Shaping a minibinder for ornithine cyclodeaminase

The target is a bacterial ornithine cyclodeaminase: MFHLTADDFWQLLPLEDAVEALRAFHEAPANPVVGRHLLQQPDGPGTFASLSAWSDTYIAVKLIGAFPGNPSLPAPLAAGQGLVALLDGKTGVPLMTCDAAALTHCKTAADSALGVDLLARRDSETLLIVGAGGLAEHFIRAISAMRPNLRRIWIWNRTEERAGALVERLRGHAIPCMVAADLGSALAEADIVSSLTMSEVPLVRGQLLQPGAHVDLVGSYQPQMREADDAVLMRAGRLFLDTRLNCEASGDVCQPLADGILRREQIEADLFDLCSGKHGGRASDADITVYKNVGGGHLDLAVAAEVYRRAMRG

The starting design is a 68-residue minibinder: DDDDDDDIDDDDPELLEEIRELAGKRKNPGEIPDPKKRRKVKNHFILQPLDRFDEDSFEYADKLKKEM

A model of the two together, with the target as the first chain:
């Protein structure tokens, strides 16, 4: 058994390879048993979670601790701590541990990038990132790998200084990244919109989207959070997603279902449907496509399994 | 009687029904009358931001936990 640091992880599994690992995972029927468990710290503010997935080949467990007092310690630590463990799925033999943040960022970005590769027009030139939080850089790199015709990347954030800092970190990126001062103008220009906000007010306005835009909805993970307005779904007429499991926890799904803007049969296809060829995805260049990145432990398992296989070869 | 209130099962029909009711009625999770169901829904919502593994989401989780 060995441990992969964040640097080890990224050396072994760049984002474009993670996208291919997720595609391969979804090409064949796979139905890992998944489970989640959460503990509260006795007499303290800490929270500890485990997210498990069990396939024929592997068991993956992602451990996440949230310790809000950590940054205030005399030797400050990050509030978020974690570890991923991989075990042999048939014997339970421990195989590997790896950095949880690297795996989580990789899996989440690769998920949406796979959605882009399956659904966005191949001639897309303009990417808009809404939200400059901790995932944004990974999304930019993963989506850029899937659409080599991109010519410009707009980054908008409510706190503009965070967008500027992200642009600075991306100065070496092959595609020019720039701060979008006006969200509406950037929306009207974009071929691909990836939204990474915890907003409760929808910032992605469907009225402004070009025909043929692809909308990637990532940040909403609570029923009151909502990133896309009704017009996005009304114009698209369909919703794609990575998984139907737990998708209604997002306000981008549950609110339009509750309001009648989205019918359940308009949840058109998941990644298994798309990657197996059961569903063809985008029907025309004029379609607006919408993809919800829901997440799930099966994706952690797919990525952990691939990085493990690479570690064993090298 | 061996209920495990700390388990979160994403395909549990009763949990899914409570989440749908919250979304449709915009209820606070703390208004769910059954304490066992309330705990399951609370744990579900607290876990979601943790799985983003970024600073903003951990801060959100801490805030959410204090409100519940």
């Amino acid at each position: 058994m060995f441990h992969l640091t964040a640097d080890d992880f990224w050396q072994l599994l760049p984002l474009e390879d993670a996208v291919e690992a997720l595609r391969a995972f979804h090409e064949a029927p796979a139905n890992p048993v998944v489970g989640r468990h959460l503990l509260q710290q006795p007499d303290g503010p800490g929270t500890f979670a485990s997210l498990s997935a069990w396939s024929d080949t592997y068991i993956a467990v992602k451990l996440i601790g949230a310790f809000p007092g950590n940054p205030s310690l005399p030797a400050p630590l990050a509030a978020g701590q974690g570890l991923v463990a991989l075990l042999d799925g048939k014997t339970g033999v421990p195989l590997m541990t790896c950095d949880a943040a690297a795996l989580t960022h990789c899996k989440t970005a690769a998920d949406s990038a796979l959605g882009v590769d399956l659904l966005a027009r191949r001639d897309s030139e303009t990417l808009l990132i809404v939200g400059a939080g901790g995932l944004a850089e990974h999304f930019i790199r993963a989506i850029s790998a899937m659409r080599p015709n991109l010519r410009r990347i707009w980054i908008w954030n409510r706190t503009e200084e965070r967008a500027g800092a992200l642009v600075e970190r991306l100065r070496g990126h092959a595609i020019p990244c720039m701060v979008a001062a006006d969200l509406g103008s950037a929306l009207a220009e974009a071929d691909i919109v990836s939204s990474l906000t915890m907003s409760e007010v929808p910032l992605v306005r469907g009225q402004l989207l070009q025909p043929g835009a692809h909308v990637d909805l990532v940040g909403s993970y609570q029923p009151q959070m909502r990133e896309a307005d009704d017009a996005v779904l009304m114009r698209a007429g369909r919703l794609f997603l990575d998984t139907r499991l737990n998708c209604e926890a997002s306000g981008d799904v549950c609110q339009p279902l509750a309001d009648g803007i989205l019918r359940r049969e308009q949840i058109e296809a998941d990644l298994f449907d798309l990657c197996s060829g059961k569903h063809g995805g985008r029907a025309s260049d004029a379609d607006i496509t919408v993809y919800k990145n829901v997440g799930g432990g099966h994706l952690d398992l797919a990525v952990a399994a691939e990085v493990y296989r690479r570690a064993m070869r090298g | 009687d061996d209920d495990d209130d700390d388990d979160i099962d994403d395909d549990d029909p009763e949990l899914l029904e409570e989440i749908r009711e919250l979304a449709g009625k915009r209820k606070n999770p703390g208004e769910i009358p059954d304490p066992k169901k309330r705990r399951k829904v609370k744990n579900h919502f607290i876990l979601q931001p943790l799985d983003r593994f970024d600073e903003d989401s951990f801060e959100y989780a801490d805030k959410l936990k204090k409100e519940m």

The site spans target strands carrying R36, L38, K62 and I64, a largely nonpolar pocket between I64 and the helical residues A100, A101 and T104, and a loop presenting Y221 and Q222. Every structure and binding effect here comes from computational prediction, with nothing measured.

Each mutant is built on, and compared with, the reference, meaning the best design so far. Substitutions are always in the binder, and the partners they touch belong to the target.

1. N28R+P49H changes a loop asparagine with no stable contact and a helix 2 proline resting against target Y221. Predicted affinity is higher, and this mutant becomes the reference. R28 forms a salt bridge with target E200, while H49 hydrogen-bonds to target Y221 and Q222. Removing a proline may also ease the helix, but the two contributions cannot be separated.

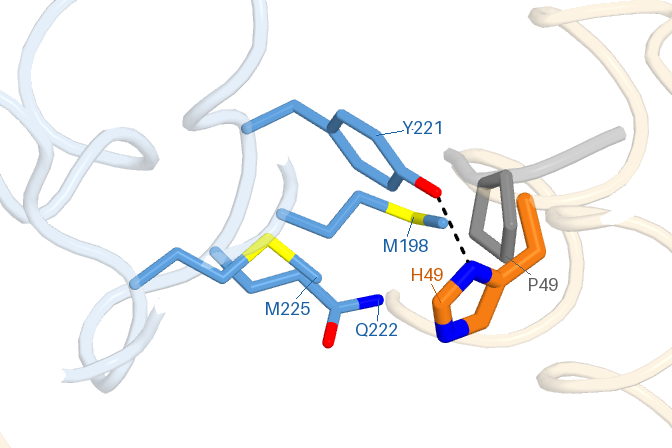
P49H beside target Y221 and Q222, with the old side chain gray, the new one orange and target residues blue. Dashes in these pictures mark polar contacts in a single prediction; only those that persist from model to model count as bonds in the text.

2. In D10S+Y60F, the aspartate being replaced pairs with target R36 and touches N246, and the tyrosine lies against target M198. Computed binding drops sharply, so the reference stays. The mutant cannot be placed reliably on the target, leaving its contacts unknown. Losing the salt bridge is a plausible cause, though the tyrosine hydroxyl may matter too.

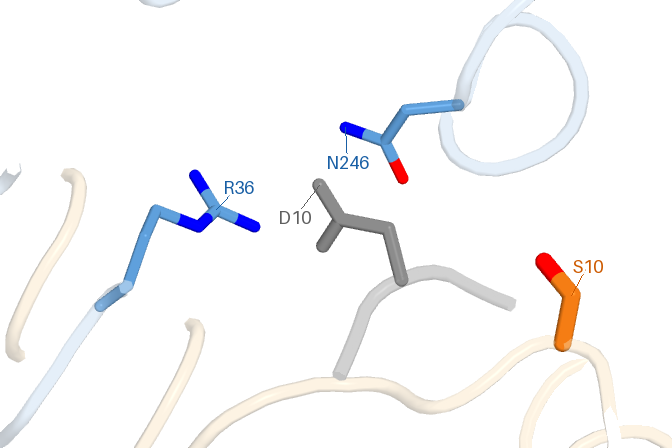
D10S near target R36 and N246, overlaid on the reference pose.

3. D7T+D10W+R28K+R52T alters four charged residues. D7 hydrogen-bonds to target H37, D10 and R28 pair with target R36 and E200, and R52 bonds to the backbone of target V218. The calculation disfavors the set. W10 finds target N246, E248 and A249, but all four polar links disappear, as do the backbone-to-backbone bonds from binder D6 and I8. The tryptophan's added surface apparently cannot repay those losses.

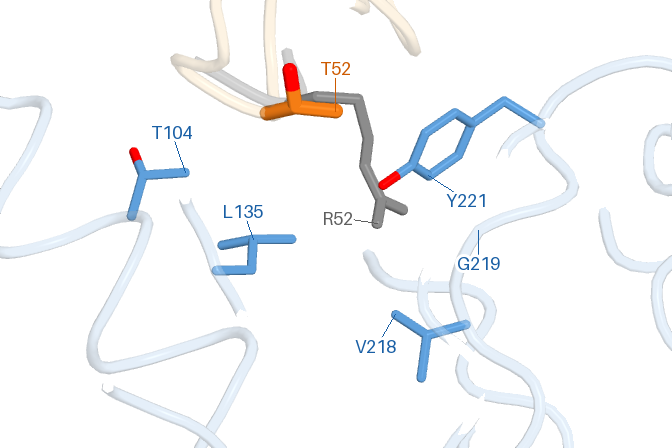
R52T with target V218, G219 and Y221.

4. I8M+L22A replaces an isoleucine that lies along target R36, bonded backbone to backbone, and a leucine that grazes target P223. Predicted binding is greatly reduced. M8 keeps the same contacts and A22 has no stable partner, so the interface does little to explain the drop. The original side chains may support the binder's own fold.

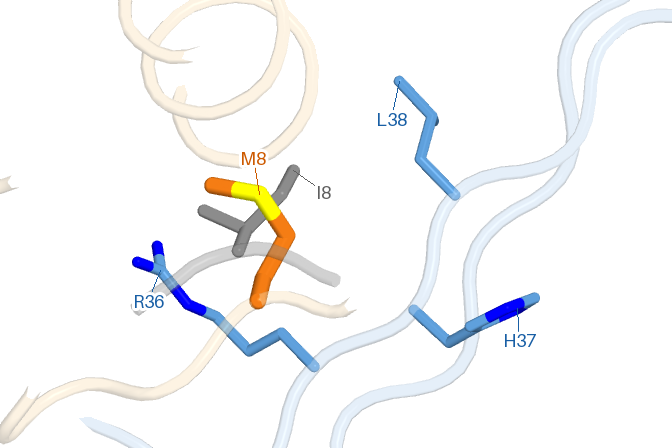
I8M alongside target R36, H37 and L38.

5. R28K+H49L swaps the arginine paired with target E200 and the histidine bonded to target Y221 and Q222. Predicted binding is essentially unchanged, and the reference is kept. K28 preserves the salt bridge, while L49 only brushes target M198 and Q222. The histidine's hydrogen bonds therefore look dispensable here, and the first mutant's gain may owe more to the positive charge or the proline's removal.

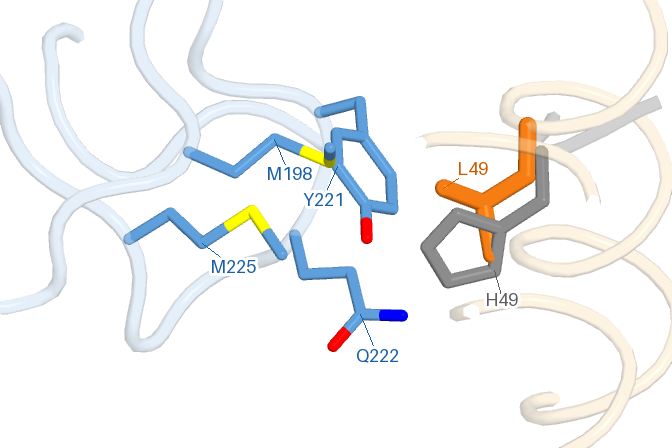
H49L among target M198, Y221, Q222 and M225.

6. K65N shortens a helix 3 residue that hydrogen-bonds to target Q40 and the backbone of P45 and G46. Computed binding goes up, and N65 is carried forward. It retains the bonds to Q40 and P45, while binder H44 and Q48 gain bonds to target N246. A compact, neutral amide may suit this uncharged patch better than a long, flexible lysine.

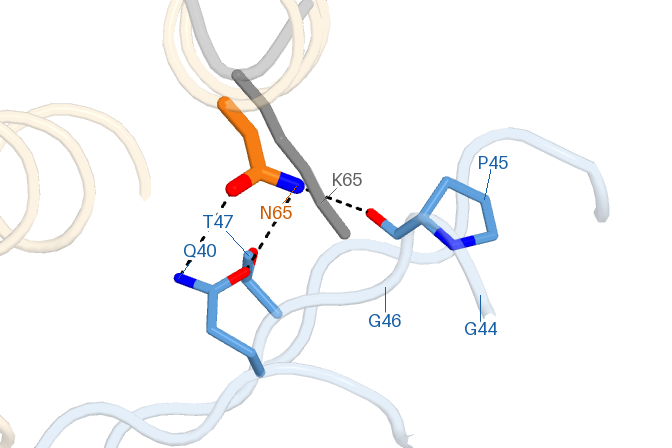
K65N next to target Q40, P45, G46 and T47.

7. D6N+H49Y+F53G+D62G involves residues touching target L38 (D6), Y221 and Q222 (H49), the I64 pocket (F53) and P68 (D62). This mutant is strongly disfavored by the calculation. N6 keeps its backbone bond and Y49 still lies against the loop, but the glycines make only glancing contact. Emptying the pocket is the likeliest cause, although glycine could also loosen helix 3.

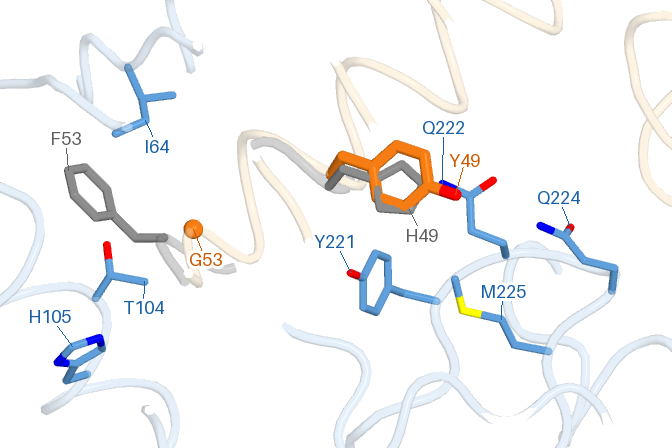
F53G and H49Y with target I64, T104, H105, Y221 and Q222.

8. I19L+P29G+H49K+F58H covers several patches. I19 touches target A249 and C254, P29 skims Q222 and Q224, H49 bonds to Y221 and Q222, and F58 covers I64, A66 and G80. Predicted affinity is far lower, and no dependable bound arrangement emerges. Polar histidine may be a poor match for the nonpolar surface under F58, but any of the four could contribute.

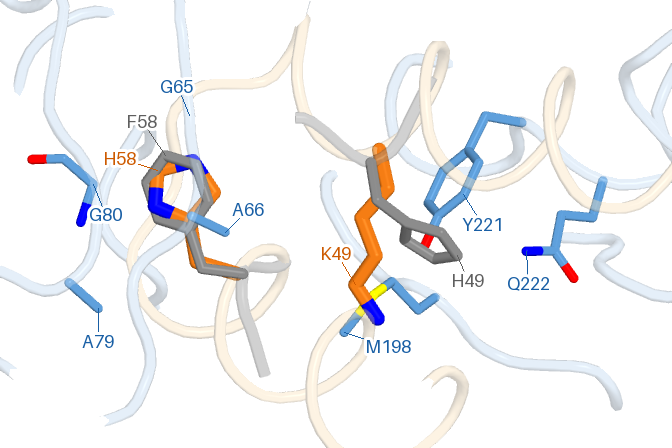
F58H and H49K with target A66, G80, Y221 and Q222.

9. H44N+D56A replaces a histidine bonded to target R36 and N246 and an aspartate paired with target R162. Computed binding goes down. N44 holds R36 but loses N246, and A56 gives up the salt bridge for a faint touch on target M198. Either loss might be responsible, as might the backbone bond that binder D6 no longer makes.

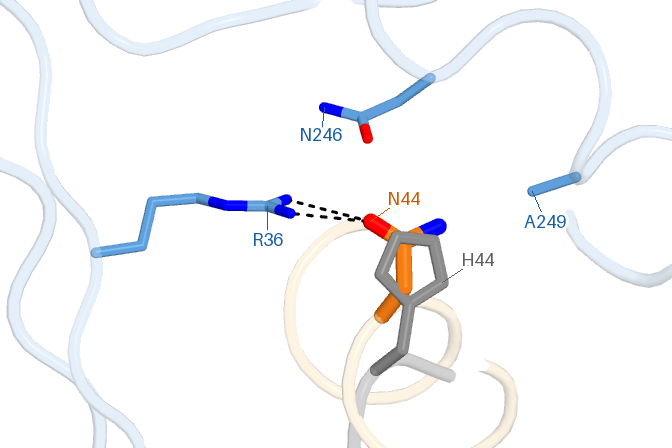
H44N near target R36, N246 and A249.

10. D6Y+D10V removes two aspartates, the first backbone-bonded to target L38 and the second paired with target R36. Predicted binding is reduced. Y6 spreads over target R36 to L38, V10 meets target E248, and binder D7 takes over the salt bridge. Binder I8 loses its hold on R36, suggesting that the segment shifts into a poorer alignment.

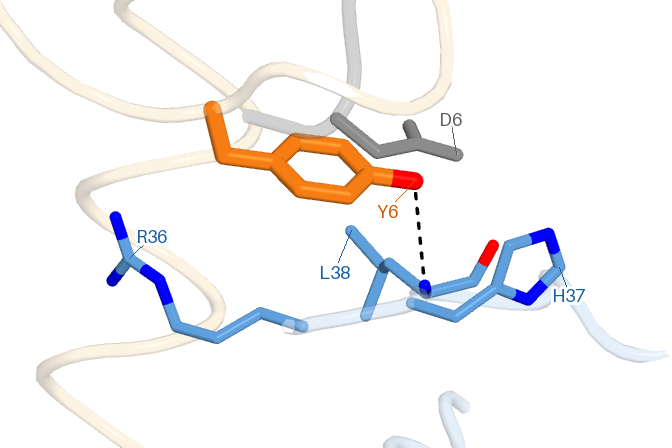
D6Y along target R36, H37 and L38, with the reference overlaid on the mutant's pose.

11. D6N alone neutralizes the residue that leans on target L38 and bonds to its backbone. Predicted affinity is about the same, so the reference stands. N6 makes the same contacts, as expected if this position works mainly through its backbone.

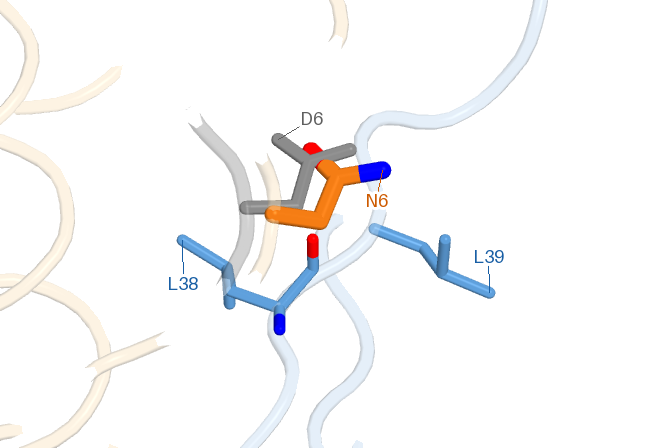
D6N beside target L38 and L39.

12. D6N+D7V+P29A+D56E again changes the neighbor of target L38, along with D7 against target H37, P29 near Q222 and Q224, and D56 paired with R162. The calculation favors this mutant, and all four substitutions join the reference. N6 touches target H37 as well as L38, V7 and A29 make little or no contact, and binder N43 gains a bond to target Q40. E56 settles against target M198, so the R162 salt bridge appears unnecessary. Since D6N alone is neutral, the gain probably needs at least one of the other three.

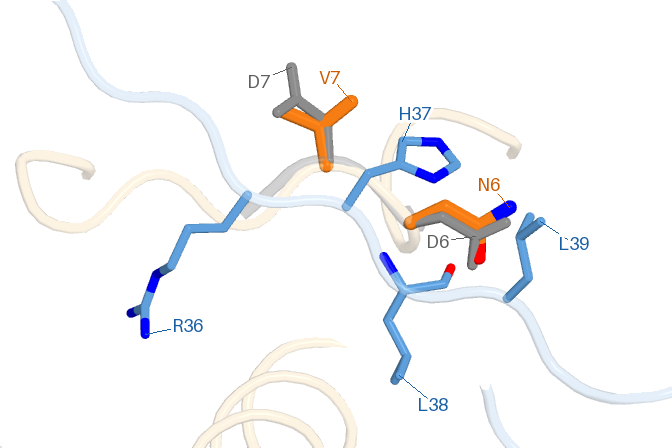
D6N and D7V along target R36, H37, L38 and L39.

13. I19K+N43K+F53I+N65T changes residues touching target P223 and A249 (I19), L38 and Q40 (N43), the pocket (F53), and P45 and T47 (N65). Computed binding falls steeply. I53 stays in the pocket but no longer reaches target G80, Q81 and G82. K19 loses A249, and K43 and T65 lose the hydrogen bonds to Q40 and P45. A branched side chain may fill the pocket less well than a flat ring, though that effect is not isolated.

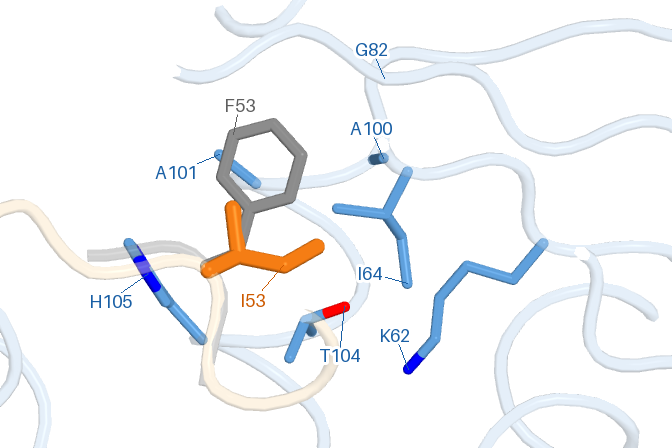
F53I among target I64, G82, A100, A101 and T104.

14. H49L+D51V replaces the histidine bonded to target Y221 and Q222 and an aspartate that pairs with target K62 while sitting near target D300. Predicted affinity is lower. L49 rests on target Y221, and V51 on target L51 and I64. Because H49L is tolerated in mutant 5, the lost salt bridge is the likelier cause, apparently outweighing any relief from repulsion by D300.

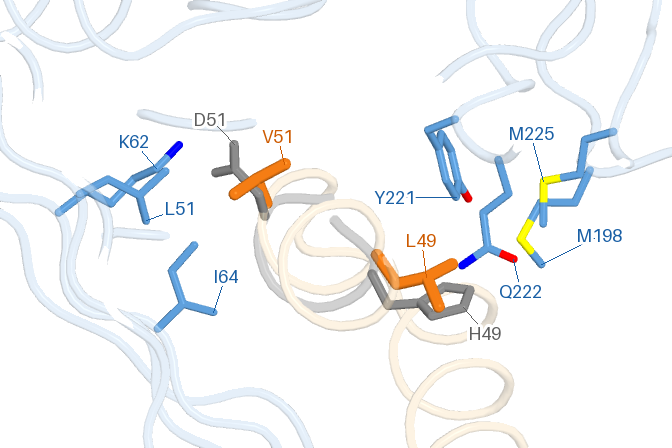
D51V and H49L with target L51, K62, I64, Y221 and Q222.

The best design is mutant 12, which carries D6N+D7V+N28R+P29A+P49H+D56E+K65N and has far higher predicted affinity than the start: DDDDDNVIDDDDPELLEEIRELAGKRKRAGEIPDPKKRRKVKNHFILQHLDRFDEESFEYADKLNKEM

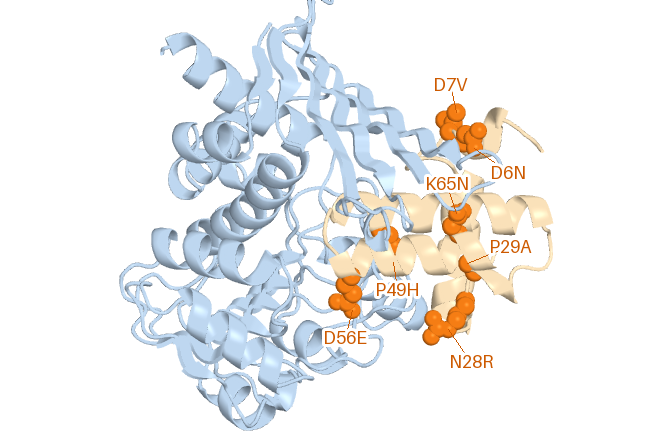
The final complex, with the target pale blue, the binder pale orange and side chains that differ from the start as orange spheres.

The predictions favor a binder with phenylalanine at 53 in the pocket and at 58 on the neighboring nonpolar surface. Around them, they favor matched charges: aspartate at 10 for target R36, aspartate at 51 for target K62, and a positive side chain at 28 for target E200. These preferences are inferred from combined substitutions, as is that for histidine at 44, whereas asparagine over lysine at 65 is favored on its own.

Binder positions 6 and 8 do best in the calculation when their backbones pair with the target strand, with aspartate or asparagine at 6. Position 49 appears to accept histidine or leucine, and 56 needs no salt bridge. The predictions argue against shrinking either phenylalanine or making it polar, removing the acids at 10 and 51, and replacing I8 and L22 together, even when the contacts look largely intact.